Q: What surface does this minibinder cover? Its target is a NUDIX hydrolase from the Asgard group.

Target: MWWYSLYLAVDGILFREGEVLLIRRAGRTFHNYWALPGGRVEEGETVEEALIREIKEEVGVNAIPAAILGVYSNPERDPRGHTISIVFICNFSGEPSAGSDAAMCQLVSLSKALTLPLAFDHHQILTNFKRWLTTKETFWSTKVK

Starting binder: DDDFDDEESFEVMIQRLRKKAEEKGVSPEEAERIIDEARRAWRSGDLAAALEILIRALERLSQ

Folding the sequences together gives this model.
Amino acid sequence: MWWYSLYLAVDGILFREGEVLLIRRAGRTFHNYWALPGGRVEEGETVEEALIREIKEEVGVNAIPAAILGVYSNPERDPRGHTISIVFICNFSGEPSAGSDAAMCQLVSLSKALTLPLAFDHHQILTNFKRWLTTKETFWSTKVK
Amino acid sequence: DDDFDDEESFEVMIQRLRKKAEEKGVSPEEAERIIDEARRAWRSGDLAAALEILIRALERLSQ
């Protein structure tokens, strides 16, 4: 059983003109929920390399990391296993198109995004991003929401 | 986002549900009823529904 492992992931807030780019999950955990694009950091990658690769694979755009919003490390945030995410705020170039691992992707206004069924702790992440737009403060999570 | 095996995820979520229920004072009988519902969905082939039953229970217990 491999569920005792600790994983490192990255997620991207791709923000343009008041809108964020979300994917619709195809996987069975949180099936059909909306999520930020992202994935695991692979051996030999920096966190920004992983972000750029995952964004290109999932939504077909070139991510341009601009800031780190925060580190999300609640051990329960991913019910499948202990996963820490580093969340980037990104500009991007290119036209979004869903990759093979996402059912769809869509630019939605930040206010609309916060009303959607969001996977994992992604509602908290986007709530924090809304504050970042005015305060530029960074965020981290603990064992409480 | 297929980094986790579905069967391993199912078992991890069951273990977490039992632990969280004990921590929150929820009866073992109630936790096992939820697990049985999830197992029925799993056996019927609706893996996404089985996982969602466990996710919802974990979310309720985290309140």

A: It covers mostly loops, along with a few strand residues, where arginines mix with aromatic and acidic side chains. The binder meets them with its N-terminal loop and helices 1 and 3. The structures are computed, and every effect on binding is a prediction model's judgment of the interface, not a measurement.

Q: Each step builds on the best design so far, the parent. What does the binder swap L58W do?

A: L58, in helix 3, grazes the target's P79. The swap ranks far worse, and the model cannot place the binder reliably. The larger ring may not fit these surroundings.

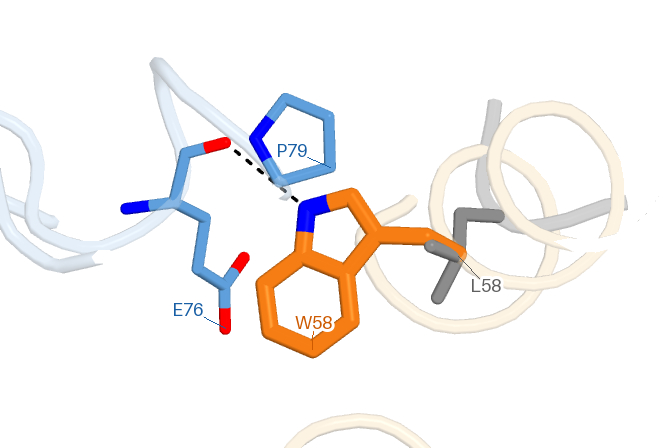
L58W near target E76 and P79, with the old side chain gray, the new one orange and target residues blue. These views use one predicted model apiece and draw its polar contacts as dashes; the text counts only contacts that most of the models share.

Q: What about D3N?

A: D3, in the binder's loop, forms a salt bridge with target R40. The swap is predicted to impair binding. Asparagine still rests against R40 but loses the bridge, so the charge probably helps.

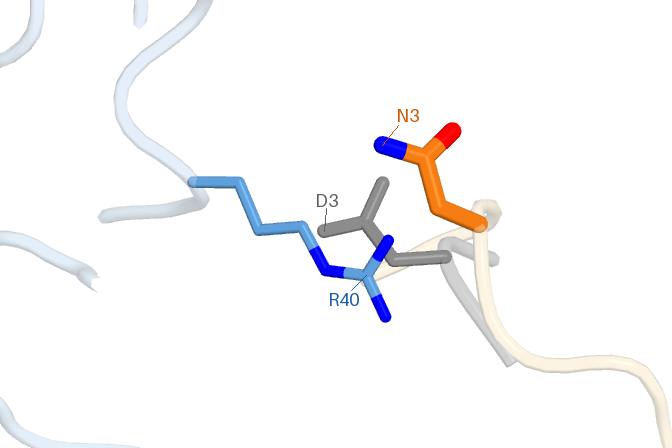
D3N beside target R40.

Q: And F4M/K20F/A48G/R56M?

A: Binder F4 lies against target Y7, R80 and G81, and K20 pairs with target E76. A48 touches target R28 and H31, while R56 skims target Y33. By the model, this variant is much less likely to bind, and its placement is uncertain. Losing the F4 ring or the salt bridge could be responsible.

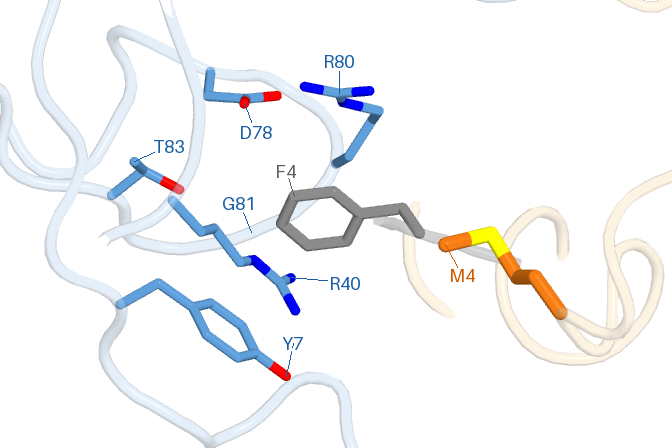
F4M, overlaid on the parent's pose, near target Y7, R80 and G81.

Q: How does F4H/K20L/L47F/R56V fare?

A: Three of those positions change again, along with L47, which leans on target R28. It ranks far worse, with no dependable binding arrangement. No single swap can be blamed.

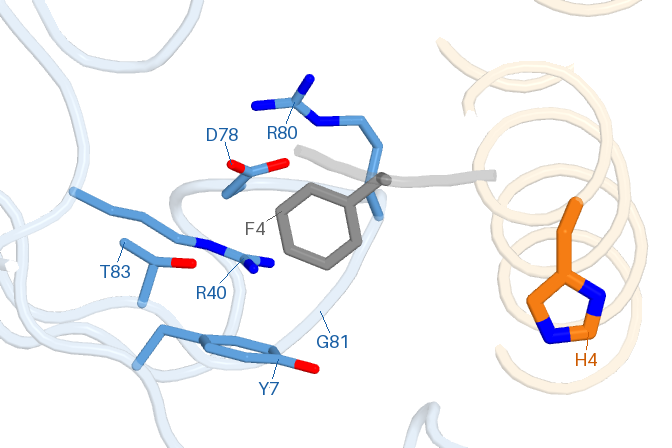
F4H, overlaid on the parent's pose, near target Y7, R80 and G81.

Q: What happens with F4Q/S9K/V12I/S62Y?

A: Besides F4, this alters S9, which touches target R80. V12 brushes target P79 and R80, and S62 brushes target E76. The step is predicted to impair binding severely, leaving the complex uncertain. The ring is gone again, and a lysine beside R80 may be repelled.

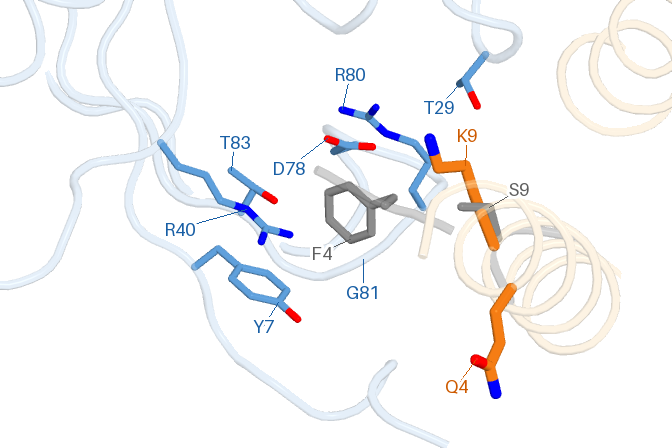
F4Q/S9K, overlaid on the parent's pose, near target Y7, T29 and R80.

Q: And D2E/A48P/L51F/E59Q?

A: D2 has no steady partner. In helix 3, A48 meets target R28 and H31, L51 meets target R28, and E59 grazes target F30. This ranks better and becomes the parent. P48 and Q59 keep the old contacts, while F51 also reaches target T29. Binder R16 gains packing against target P79, and E52 against target Y33, though D6 and I55 lose some. The broader F51 ring may outweigh E2's closeness to the like-charged target D101, but no swap is isolated.

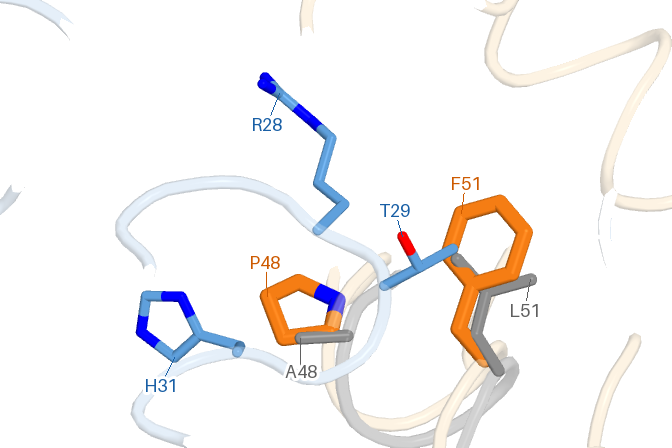
A48P/L51F with target R28, T29 and H31.

Q: What does D1T/M13K/K20I/L47P do?

A: D1 forms salt bridges with target R25 and R80, and K20 with target E76. M13 covers target P79 and R80, and L47 touches target R28. The variant ranks far worse and has no reliable placement. Lost charge pairs, a lysine near R80 and another proline in helix 3 are all plausible causes.

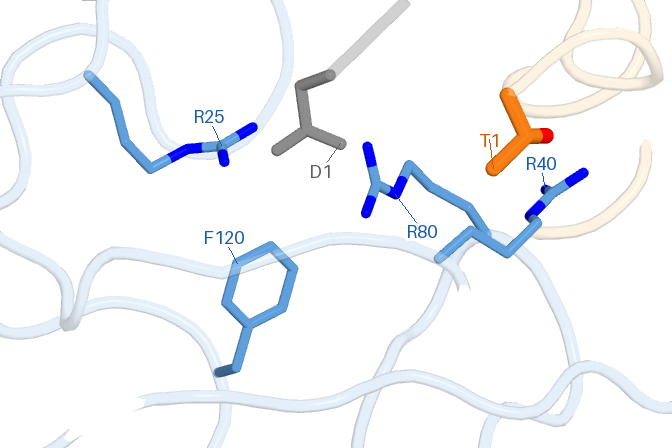
D1T, overlaid on the parent's pose, near target R25, R40 and R80.

Q: How about D1V/F4Y/R16Q/E22R?

A: D1 and F4 have the partners already described, and E22 has none. R16 hydrogen-bonds to the target backbone at P75 and D78 and rests on P79 and G81. The model finds this less likely to bind. Y4 gains a hydrogen bond to target T83, and V1's backbone gains one to target D101. These apparently fail to offset D1's lost bridges and Q16's faint contact.

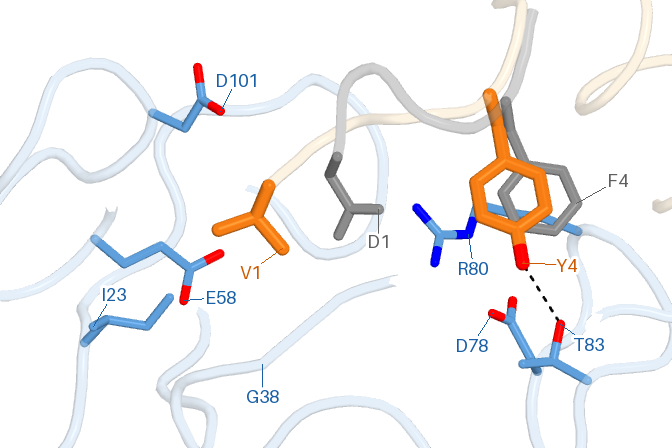
F4Y/D1V with target R80, T83 and D101.

Q: And I55H?

A: I55, in helix 3, sits against target F30. Histidine is predicted to impair binding greatly. It still touches F30, so the contacts do not explain the drop. Perhaps a polar ring suits this hydrophobic spot poorly.

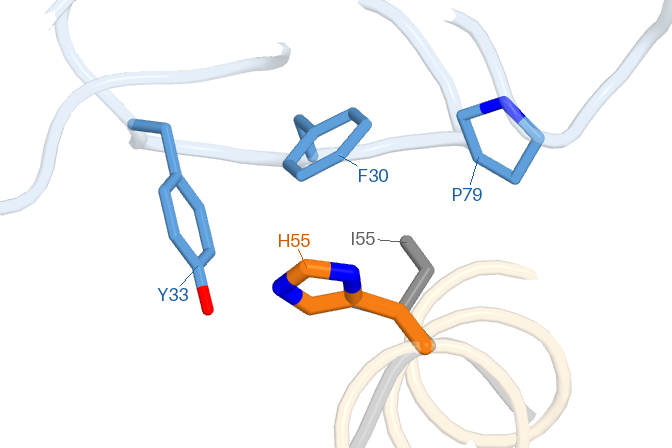
I55H with target F30, Y33 and P79.

Q: What does L58W do on this parent?

A: L58 still only grazes target P79. The swap ranks worse. W58 lies against target E76 and P79 and hydrogen-bonds to E76's backbone, but binder S9 loses its contact with target R80. Fitting the ring may disturb the interface elsewhere.

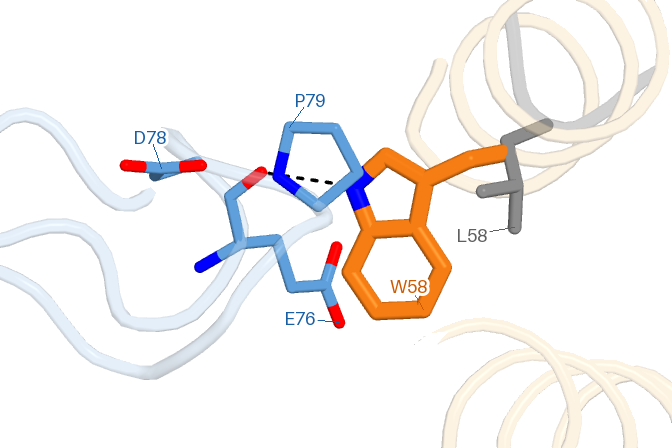
L58W with target E76, D78 and P79.

Q: And E2N/D3Y/L47W/P48W?

A: E2 is near target D101, and D3 rests on target R40. L47 and P48 touch target R28, with P48 also meeting H31. This is much less likely to bind, by the model. Yet both tryptophans keep those contacts, and Y3 adds packing on target Y7 and G39 and hydrogen bonds to target E54 and R40's backbone. The contacts leave the result unexplained.

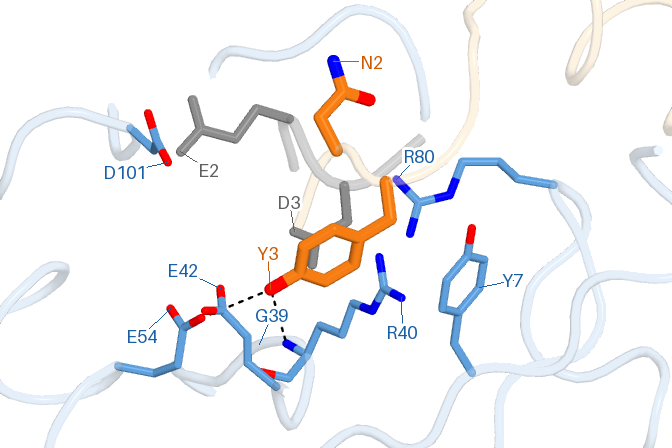
D3Y/E2N with target Y7, R40, E54 and D101.

Q: What about V12N?

A: V12, in helix 1, lightly touches target P79 and R80. Asparagine ranks worse, despite a new hydrogen bond to R80's backbone. In this parent, the bond may not repay the cost of stripping water from the amide.

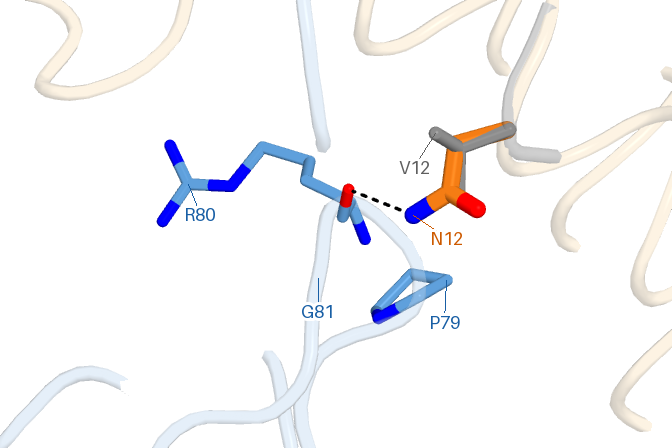
V12N with target P79, R80 and G81.

Q: And F4D?

A: F4 nestles against target Y7, R80 and G81. The swap is predicted to impair binding. D4 finds no steady partner, D1 loses both salt bridges, and D3 comes off target R40. This suggests that the ring anchors the binder's loop.

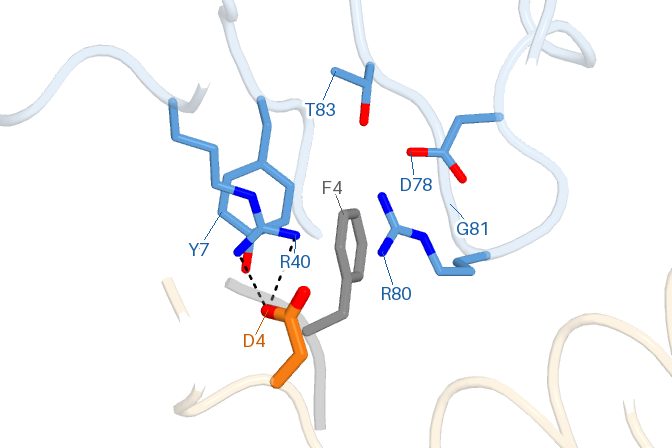
F4D with target Y7, R40, R80 and G81.

Q: How does M13R/L47I/I55P/L58R do?

A: M13 covers target P79 and R80, while the other three touch target R28, F30 and, lightly, P79. It ranks far worse, with no trustworthy complex. Proline may break helix 3, and the arginines put charge where nonpolar side chains sit in the parent.

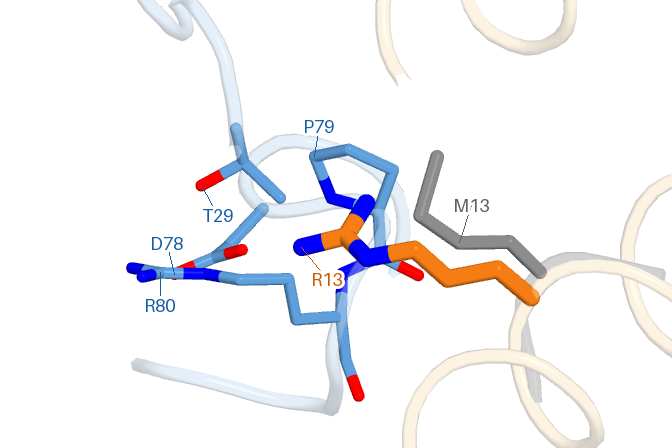
M13R, overlaid on the parent's pose, near target T29, P79 and R80.

Q: What happens with E2D/V12N/R16L/E23R?

A: E2 sits near target D101, V12 brushes target P79 and R80, R16 bonds to that loop's backbone, and E23 has no steady partner. The step is predicted to improve binding and becomes the parent. The restored D2 pairs with target R40 and R80, though it nears the acidic D78. N12 rests on target R80 and bonds to its backbone, L16 lies on target E76 and P79, and R23 forms a salt bridge with E76. Since V12N alone ranks worse, the other swaps presumably either compensate for it or give it a better setting.

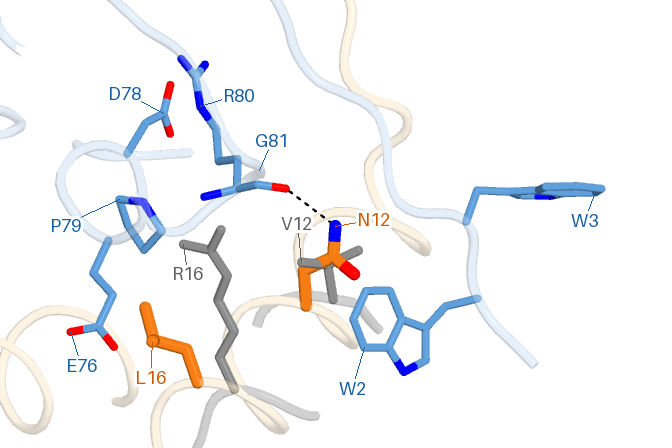
R16L/V12N with target E76, P79 and R80.

Q: And L58W on this parent?

A: L58 now rests fully against target P79. The swap ranks better and is kept. W58 contacts target F30, R77, P79 and F120 and hydrogen-bonds to E76's backbone, although D1 loses target R25 and M13 loses target T29. The preceding swaps, perhaps R16L especially, seem to let the ring settle among the target's aromatic residues.

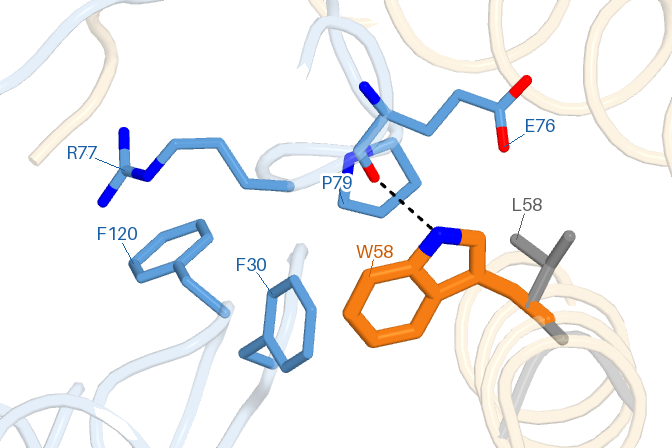
L58W with target F30, E76, R77, P79 and F120.

Q: Which design comes out best overall?

A: The one carrying V12N/R16L/E23R/A48P/L51F/L58W/E59Q. It ranks far better than the start, with a confidently predicted interface.

Final binder: DDDFDDEESFENMIQLLRKKAERKGVSPEEAERIIDEARRAWRSGDLPAAFEILIRAWQRLSQ

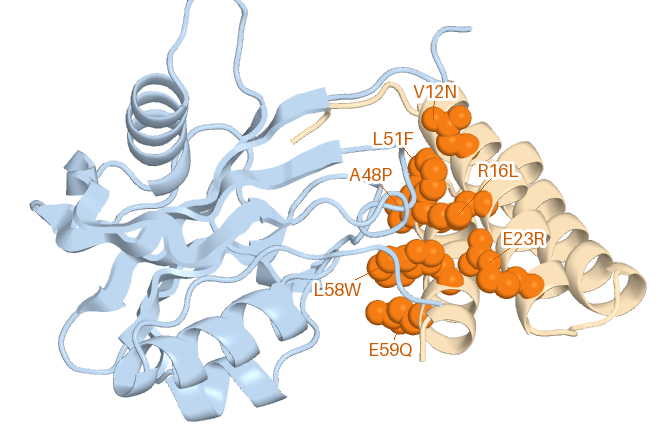
The whole final complex, with the target pale blue, the binder pale orange and side chains that differ from the start as orange spheres.

Q: So what does this target want from a binder?

A: The predictions favor enclosing the target loop from E76 to G81. On the binder, that means nonpolar M13 and L16 against target P79, positive K20 and R23 beside target E76, and small polar S9 and N12 at target R80. They also favor a phenyl ring at binder position 4, with acidic residues nearby for the target's arginines. In helix 3, L47, P48 and F51 cover target R28, E52 hydrogen-bonds to target Y33, and hydrophobic I55 meets target F30.

They disfavor D3N, F4D and I55H, and combinations that put positive charge at binder position 9 or 13. Extra contacts alone do not ensure a better rank, and both N12 and W58 are favored only in designs that also carry D2, L16 and R23.